# Designing a minibinder against phosphoribosyl-AMP cyclohydrolase

The target is phosphoribosyl-AMP cyclohydrolase, an enzyme of histidine biosynthesis, from Candidatus Vidania fulgoroideae. The sequence used may cover only one domain. The binding site spans the N-terminal loop, a helix rich in aromatic residues and lysines, and the strands and loop that follow it.

Target sequence: MILRKFFWKKKIIPCIIKNNGRVIMQAWINKYCFFKTIYYNIIHFWSRSRKKIWIKGSTSLNFQIVKSISIDCDNDTFLINVKQINNICCHFIKKSCFNEIYKKNN

The starting binder has 83 residues and two helices: GLLTKEDVKEFFEENEDLFDQIDELFDSLDKLRRKLRKYKRENGDGNSEEYRKVRRKYRKKRKKMDKLFDKVDKRWDKYQDKQ

Folding the sequences together gives this model.
């Protein structure tokens, strides 16, 4: 696994999580979480409200295994491609935490 | 310009003492957070002296964690410059 050097613009950077070509959630990550994510190959997120590390699926064992990490052209948003164990992302047994609120029919 | 997973692993292992300190602090903060939530649930407010004492302890440990994060940042910057 090869990582490009980049400079963190902020101490906490948003990340977009993608599984099987689908965006499944958005969360936040700091350097500490980033290092643990790379070391253990399981995503460690940062909770801004609780000021603590958290791992998606740690109680259900539906972990997010890292496949690739990308940074956007402005170095301010991660795109992380994962394997979502059992394809269950949120409490409602959904493949994604995003719900459509508008769709143009055509 | 590129880093490898082995570079990150090396950094993590060379600084395991610092990462362990942060992990231990997280455990302590979790215990304090649970205590604060339980107290508020049972008493309806957060104005007792006992509650405020625990909250001050929580805030102090939070500041210590922030300082440890800054230390990780500085060590990583130095490590990265050598690569």
């Amino acid at each position: 696994m090869i990582l490009r050097k980049f400079f963190w613009k902020k101490k906490i950077i948003p990340c977009i999580i993608k599984n099987n070509g689908r965006v499944i959630m958005q969360a936040w990550i700091n350097k500490y979480c980033f290092f643990k994510t790379i070391y253990y190959n399981i995503i460690h997120f940062w909770s801004r409200s609780r000021k603590k590390i958290w791992i998606k699926g740690s109680t259900s064992l539906n972990f997010q295994i890292v496949k690739s990490i990308s940074i956007d052209c402005d170095n301010d948003t991660f795109l992380i491609n994962v394997k979502q164990i059992n394809n269950i992302c949120c409490h409602f047994i959904k493949k994604s935490c995003f719900n459509e609120i508008y769709k143009k029919n055509n | 310009g590129l880093l490898t997973k082995e570079d990150v692993k090396e950094f993590f292992e060379e600084n395991e003492d610092l990462f362990d300190q942060i992990d231990e602090l997280f455990d302590s903060l979790d215990k304090l957070r649970r205590k604060l939530r339980k107290y508020k649930r049972e008493n309806g407010d957060g104005n007792s002296e006992e509650y405020r004492k625990v909250r001050r302890k929580y805030r102090k440990k939070r500041k210590k964690m922030d300082k440890l994060f800054d230390k990780v940042d500085k060590r990583w910057d130095k490590y990265q410059d050598k690569q």

All structures and outcomes here are model predictions, and none has been measured experimentally. Each step mutates the best binder so far, called the reference, and is compared with it. Mutated positions always belong to the binder.

## Step 1: E13L/I22T/D73N

In the starting binder, Glu13 rests against target Tyr39 and Ile22 against target Tyr32, while Asp73 on the second helix touches target Lys31. The triple mutant is predicted to bind far worse. The model cannot place it reliably, so there are no new contacts to read. Less hydrophobic surface at 22 or the loss of negative charge facing a basic target could be responsible.

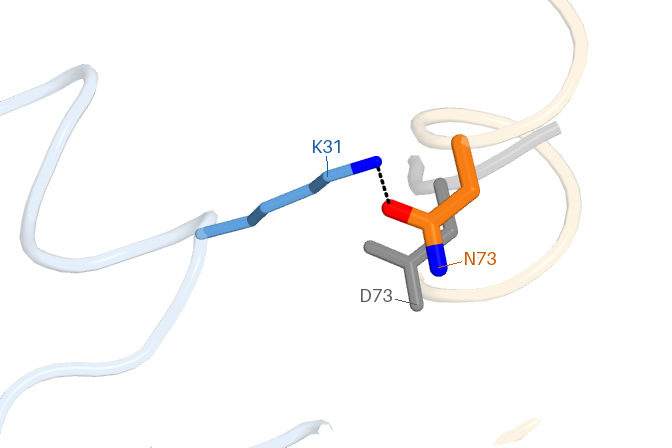
D73N beside target Lys31, with the old side chain in gray, the new one in orange and target residues in blue. Dashes in these pictures mark polar contacts in a single prediction; the text counts only contacts that most of the models share.

## Step 2: D70Y/D73Y

Binder Asp70 forms a salt bridge with target Lys11, and Asp73 lies against target Lys31. With tyrosine at both positions, the design scores below the reference. Again no dependable pose emerges. Bulky neutral rings may be poor substitutes for small acids next to these lysines.

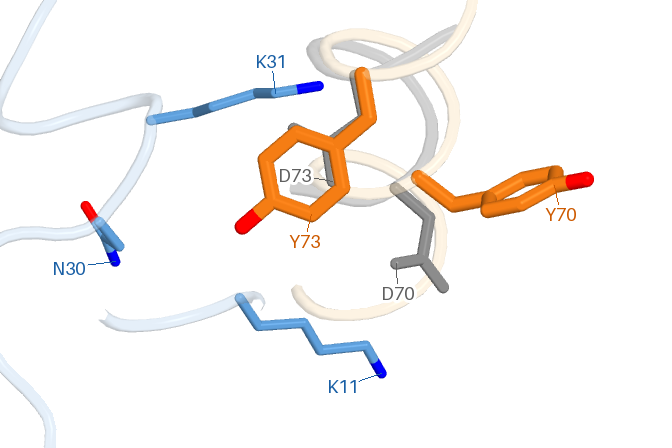
D70Y and D73Y with target Lys11, Asn30 and Lys31.

## Step 3: G1S/L2Y/F12Y

Gly1 makes a backbone hydrogen bond with target Lys5, Leu2 contacts target Ile2 and Arg4, and Phe12 in the first helix leans on target Tyr39. This combination is predicted to bind better and becomes the reference.

Ser1 only grazes the target, and Tyr2 shifts to target Met1 and Leu3. Tyr12 keeps the Tyr39 contact, adds target Phe35 and Lys36, and hydrogen-bonds to that lysine. A ring with a polar tip plausibly suits this mixed surface, although its contribution cannot be separated from the others.

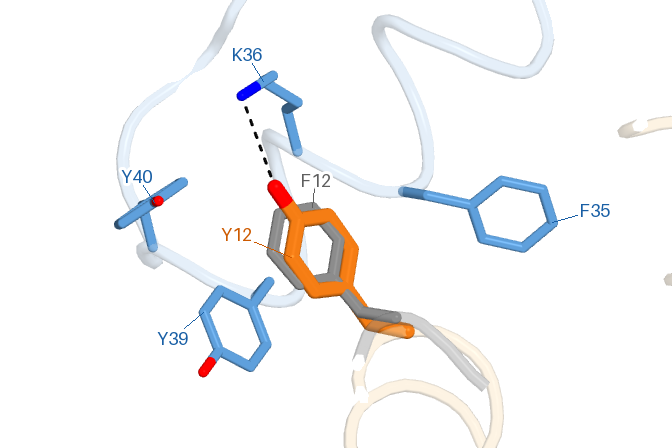
F12Y with target Phe35, Lys36, Tyr39 and Tyr40.

## Step 4: V8L

Binder Val8 sits against Phe35 and Ile38 of the target helix. Leucine here is predicted to stabilize the complex by a large margin and is carried forward.

Leu8 holds both contacts and also reaches target Phe34. Binder Ser1 and Leu3 gain backbone hydrogen bonds to target Lys5 and Leu3, though Tyr12 loses its bond to target Lys36. The longer side chain probably fills the hydrophobic patch more completely, and leucine is also generally more comfortable in a helix than valine.

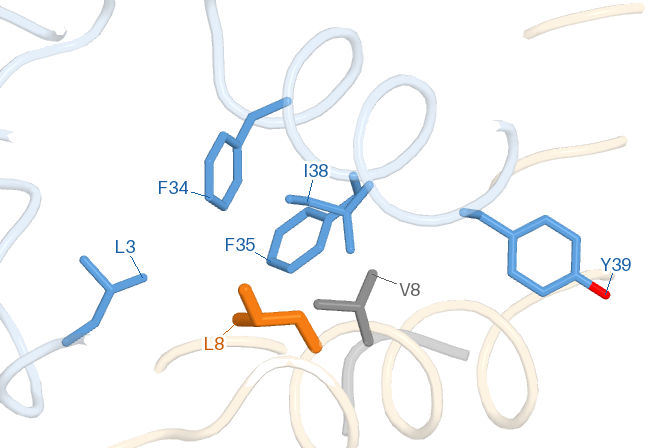
V8L among target Leu3, Phe34, Phe35, Ile38 and Tyr39.

## Step 5: D73A

In the current reference, binder Asp73 forms a salt bridge with target Lys31. The alanine variant underperforms in silico and is dropped. Ala73 still touches the lysine but cannot pair with its charge. With no other mutation present, this suggests that the acid itself matters, and it may partly explain steps 1 and 2.

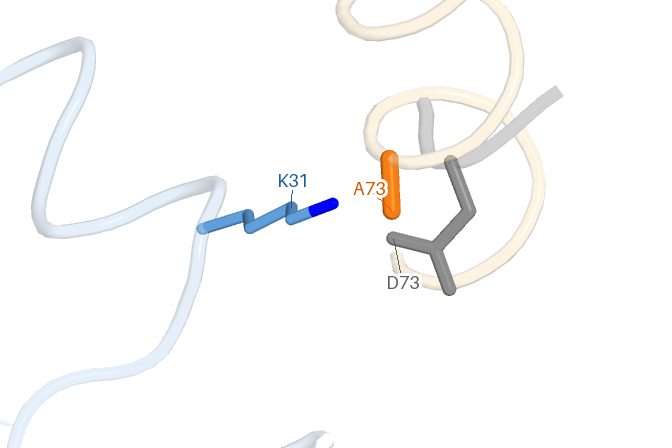
D73A next to target Lys31.

## Step 6: D23N/F69Y

Binder Asp23 hydrogen-bonds to target Tyr32 and pairs with target Lys36, while Phe69 nestles against target Tyr32 and Trp46. Though chemically modest, the two mutations are predicted to destabilize the complex severely, and no trustworthy pose is found. Asparagine gives up a charge, and tyrosine may force a hydroxyl into a snug aromatic contact. Either could be the cause.

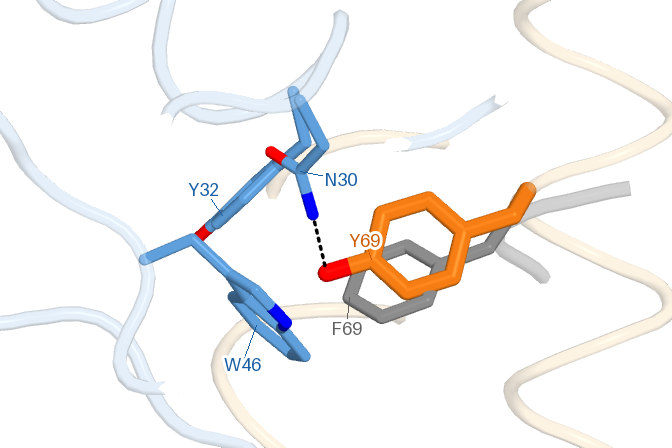
F69Y with target Asn30, Tyr32 and Trp46.

## Step 7: K5V/F26N

Binder Lys5 now only brushes target Ile38 and Asn41, whereas Phe26 lies broadly across target Tyr32, Trp46, Lys52 and Ile53. The double mutant outperforms the reference in silico and replaces it.

Val5 settles against target Met1. Asn26 gives up most of the ring's contacts, but stays against target Ile53 and hydrogen-bonds to its backbone. An amide is a natural partner for an exposed strand backbone, and removing a lysine may ease repulsion from the basic target. The gain could come from either change or both.

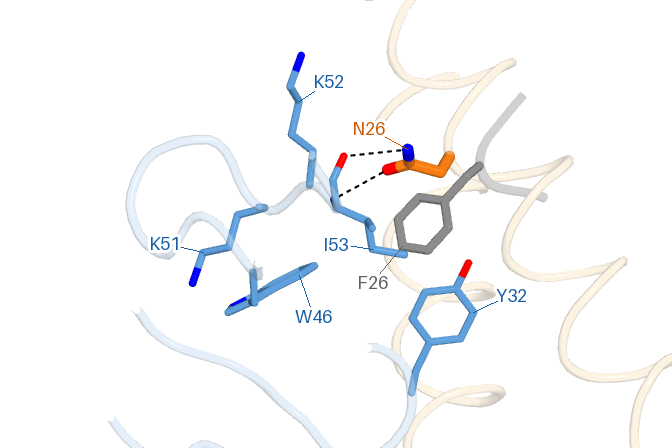
F26N with target Tyr32, Trp46, Lys51, Lys52 and Ile53.

## Step 8: I22S/D70A/Q80R

Ile22 contacts target Tyr32, and Asp70 pairs with target Lys11. Gln80 lies against target Phe6 and makes hydrogen bonds, involving backbone atoms, with that residue and target Lys5. The mutant scores far below the reference.

Ser22 still touches the tyrosine, but Ala70 has no lasting partner and Arg80 merely skims target Phe7. Losing the hold on the target's N-terminal loop while becoming more positive is a plausible explanation.

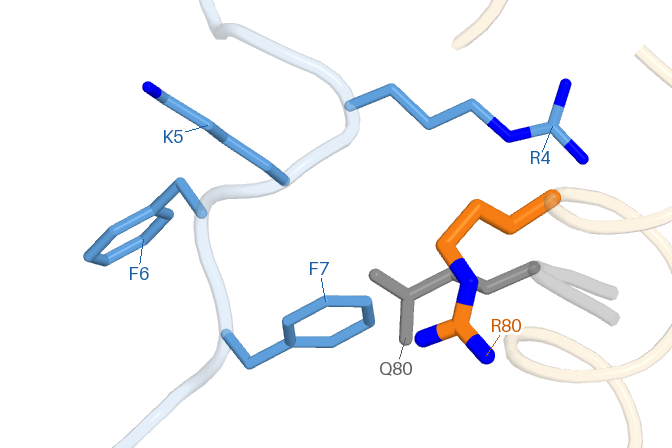
Q80R near target Arg4, Lys5, Phe6 and Phe7.

## Step 9: Y12H/I22T/Q80I

Tyr12 now contacts target Lys36, Tyr39 and Tyr40, with a hydrogen bond to the last. Ile22 meets target Tyr32, and Gln80 holds target Lys5 and Phe6. Predicted binding is worse with these three replaced.

His12 retains only Tyr39, Thr22 stays on Tyr32, and Ile80 loses steady contact altogether. The interface thins at both 12 and 80, and either loss might account for the drop.

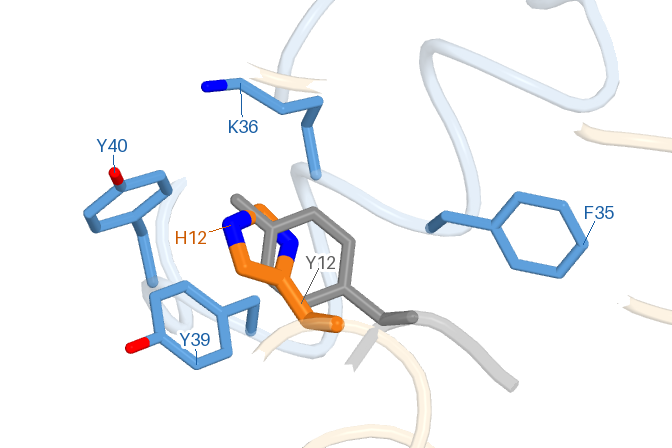
Y12H with target Phe35, Lys36, Tyr39 and Tyr40.

## Step 10: F19L/N26H/D30E

Phe19 spans target Tyr32, Phe35 and Lys36, Asn26 bonds to the backbone of target Ile53, and Asp30 pairs with target Lys52. This variant underperforms in silico.

His26 preserves the backbone hydrogen bond and Glu30 the salt bridge, but Leu19 reaches only Tyr32. The missing ring at 19 is the likeliest cause, though it is not tested alone.

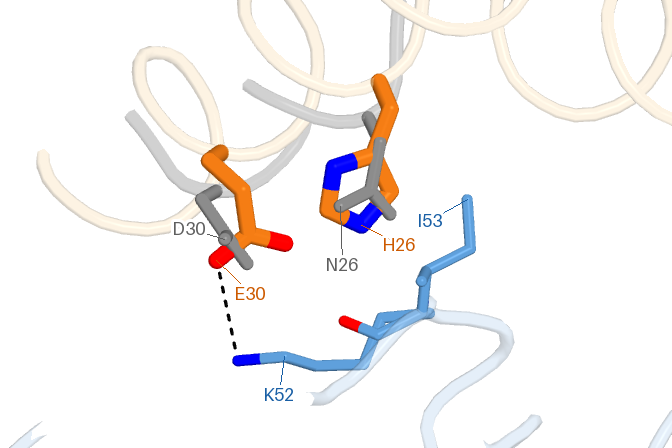
N26H and D30E beside target Lys52 and Ile53.

## Step 11: K9M/N26F

Binder Lys9 rests on target Tyr39, and Asn26 hydrogen-bonds to target Ile53. Methionine at 9 with the original phenylalanine at 26 is predicted to bind much worse.

Met9 keeps the tyrosine contact. Phe26 regains its broad footprint on target Tyr32, Trp46, Lys52 and Ile53, but cannot make the hydrogen bond, and binder Tyr12 loses target Tyr40. Together with step 7, this suggests that a well-placed amide is worth more than bulk at 26, although both comparisons include a second mutation.

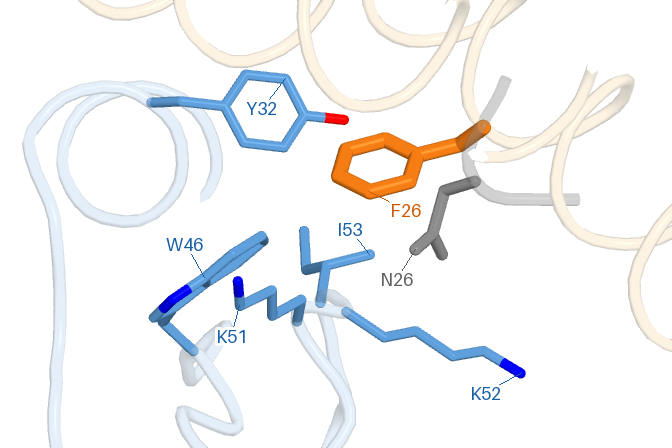
N26F with target Tyr32, Trp46, Lys51, Lys52 and Ile53.

## Step 12: T4F/D23W/D70E

Thr4 hardly reaches target Met1. Asp23 engages target Tyr32 and Lys36, and Asp70 pairs with target Lys11. The mutant scores about level with the reference, which stays in place.

Phe4 finds target Ile2, and Trp23 exchanges its polar bonds for packing against target Lys36, His44 and Ile53. Glu70 has no persistent partner. New packing may offset the lost polar interactions, or those interactions may contribute little. Either way, an acid at 23 is not indispensable here.

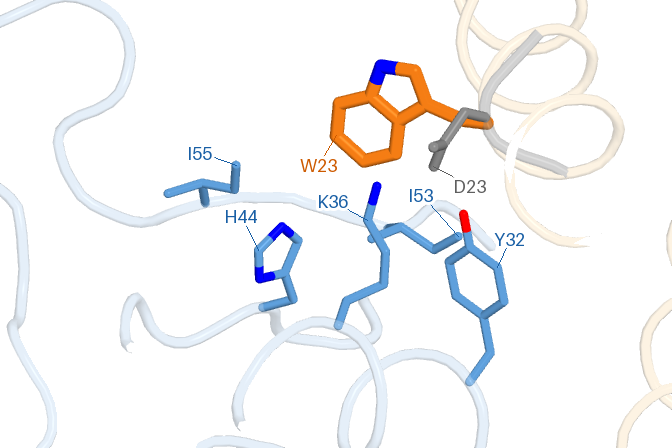
D23W with target Tyr32, Lys36, His44, Ile53 and Ile55.

## Step 13: V5I/D70E

Binder Val5 touches target Met1, and Asp70 is bridged to target Lys11. Lengthening both side chains leaves predicted binding essentially unchanged, and neither mutation is kept. Ile5 adds target Ile38, while Glu70 again loses the salt bridge. That bridge therefore looks expendable, at least when the negative charge remains.

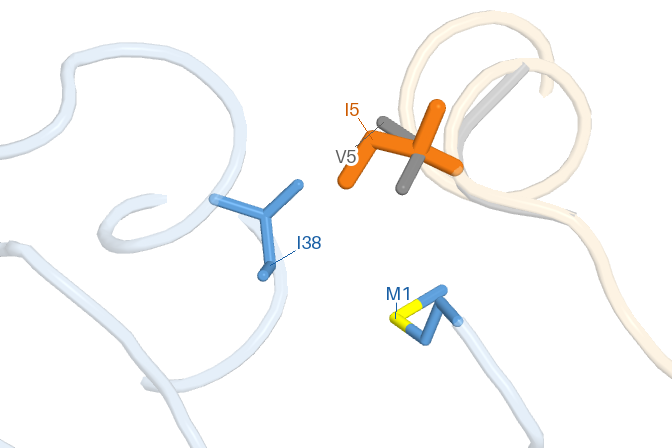
V5I with target Met1 and Ile38.

## Step 14: Y12M/R33Q

Tyr12 contacts target Lys36, Tyr39 and Tyr40. Arg33 lies along target Arg50 and hydrogen-bonds to its backbone. The pair of mutations is predicted to destabilize the complex.

Met12 covers target Phe35, Lys36 and Tyr39, but loses both packing and hydrogen bonding with Tyr40. Gln33 keeps the backbone bond without the packing. As in step 9, the result fits a preference for tyrosine at 12 without isolating it.

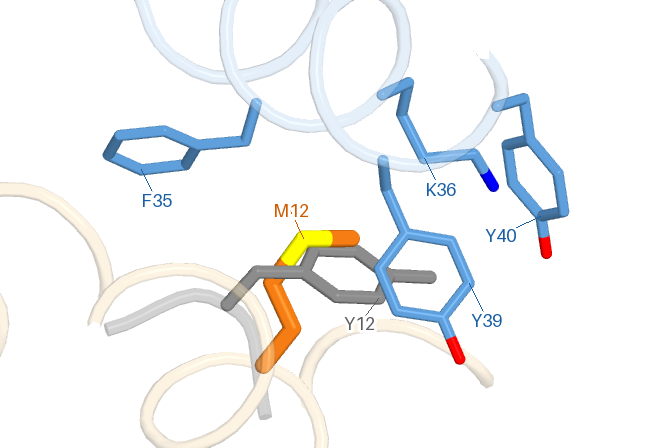
Y12M with target Phe35, Lys36, Tyr39 and Tyr40.

## Step 15: I22F/R33W

Binder Ile22 meets target Tyr32, and Arg33 both touches and hydrogen-bonds to target Arg50. With aromatic residues at these positions, the design scores below the reference.

Phe22 gains no new partner, and Trp33 lies against Arg50 without the hydrogen bond. Farther away, binder Ser1 and Tyr12 lose their bonds to target Lys5 and Tyr40, so the added bulk may disturb how the whole helix sits.

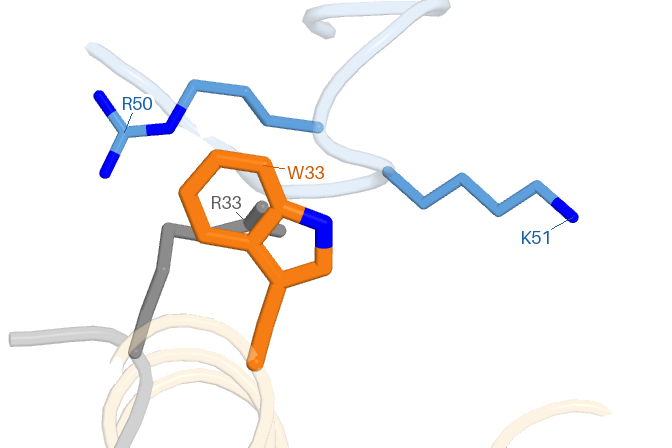
R33W beside target Arg50 and Lys51.

## Step 16: F11L/D73F/Q80I

Phe11 leans on target Phe35, Asp73 now pairs with both target Lys11 and Lys31, and Gln80 holds target Lys5 and Phe6. This design underperforms badly in silico.

Leu11 keeps Phe35. Phe73 contacts target Lys31 and Tyr32 but forfeits the salt bridges, and Ile80 stays with Lys5 while losing Phe6. The charge lost at 73 is a likely contributor, given step 5, and the other mutations may add to the cost.

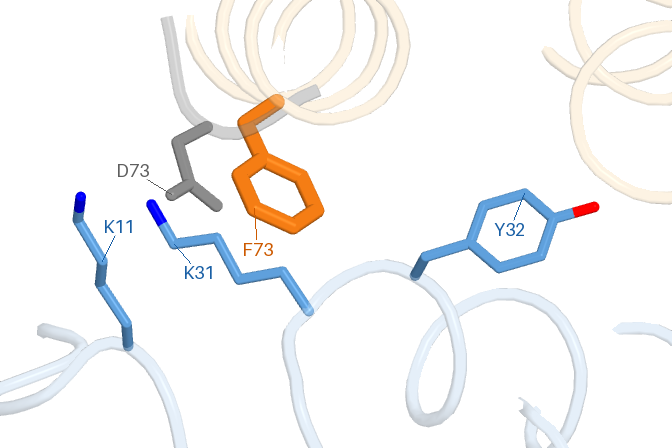
D73F with target Lys11, Lys31 and Tyr32.

## Step 17: D30E

Binder Asp30 forms a salt bridge with target Lys52. Glutamate makes no appreciable difference to predicted binding, so the reference stands. Glu30 forms the same bridge, presumably because the flexible lysine accommodates either length. This points to the other two mutations as the source of the loss in step 10.

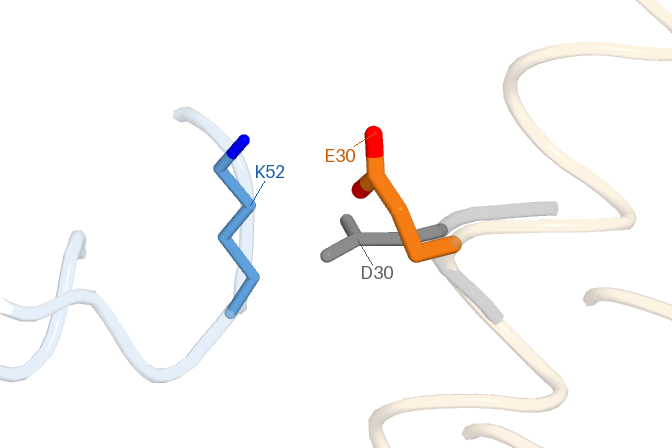
D30E next to target Lys52.

## Step 18: T4R/K9G/R33N

Thr4 grazes target Met1, Lys9 rests on target Tyr39, and Arg33 holds target Arg50. The triple mutant falls far below the reference in predicted binding.

Neither Arg4 nor Asn33 keeps a stable contact, and Gly9 scarcely touches the tyrosine. Asparagine is probably too short to reach the Arg50 backbone, and glycine may weaken the helix right beside Leu8.

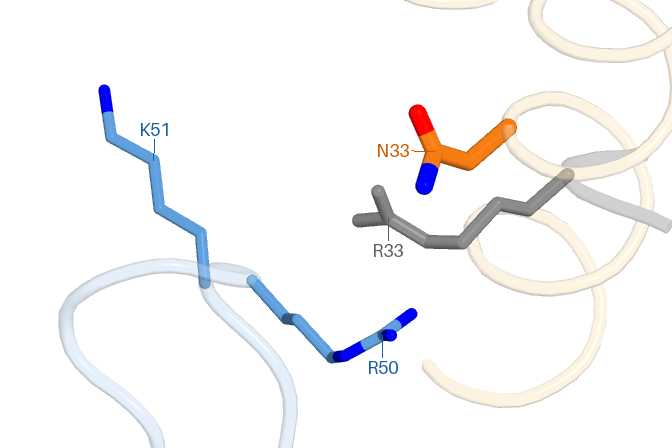
R33N near target Arg50 and Lys51.

## Step 19: R62D

Binder Arg62 lies against target Lys51, which places like charges together. Reversing the charge is predicted to make binding worse.

Asp62 does form a salt bridge with the lysine, so the local contacts do not explain the result. Binder Ser1, Leu3 and Tyr12 lose distant interactions, which may reflect a small shift of the whole binder.

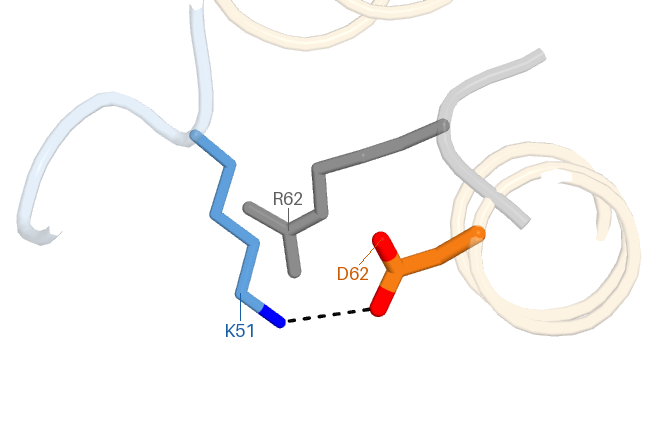
R62D next to target Lys51.

## Final design

The best design is the reference from step 7, carrying G1S/L2Y/K5V/V8L/F12Y/F26N. It is predicted to bind far better than the starting binder, and the model is confident in its interface.

Final sequence: SYLTVEDLKEFYEENEDLFDQIDELNDSLDKLRRKLRKYKRENGDGNSEEYRKVRRKYRKKRKKMDKLFDKVDKRWDKYQDKQ

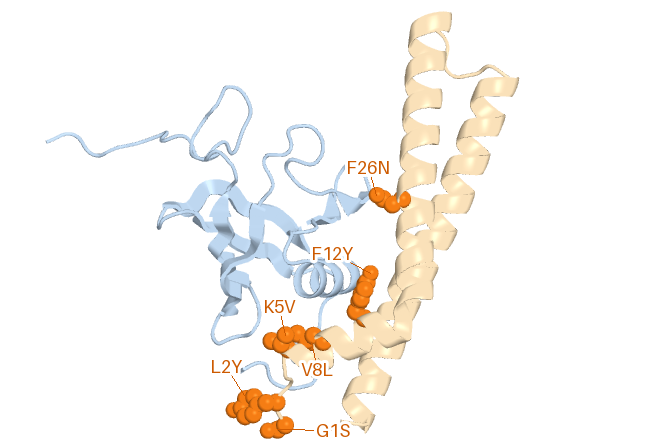
The whole final complex, with the target in pale blue, the binder in pale orange and side chains that differ from the start as orange spheres.

## What this target wants from a binder

The predictions favor good hydrophobic coverage of the target helix. The clearest case is leucine at binder position 8, against target Phe34, Phe35 and Ile38. Combined mutations also support tyrosine at 12, reaching target Tyr40, and phenylalanine at 19, spanning target Tyr32, Phe35 and Lys36. Binder Phe11, Ile22, Phe69 and Trp76 complete this surface in the model, though none is tested alone.

Around that core, the predictions favor specific polar partners. The best supported is aspartate at 73, facing target Lys11 and Lys31. Either acid serves at 30, opposite target Lys52. Asparagine at 26 and arginine at 33 hydrogen-bond to the backbone of target Ile53 and Arg50, while Ser1, Leu3 and Gln80 hold the target's N-terminal loop. Position 5 accepts valine or isoleucine, and there appears to be some latitude at 4, 23 and 70.

The predictions argue against neutralizing Asp73 and, less directly, against restoring phenylalanine at 26, replacing Gln80, putting glycine at 9 or shortening the side chains at 12, 19 and 33. They also caution against adding an acid simply because a lysine is near: the new salt bridge at 62 comes with weaker predicted binding.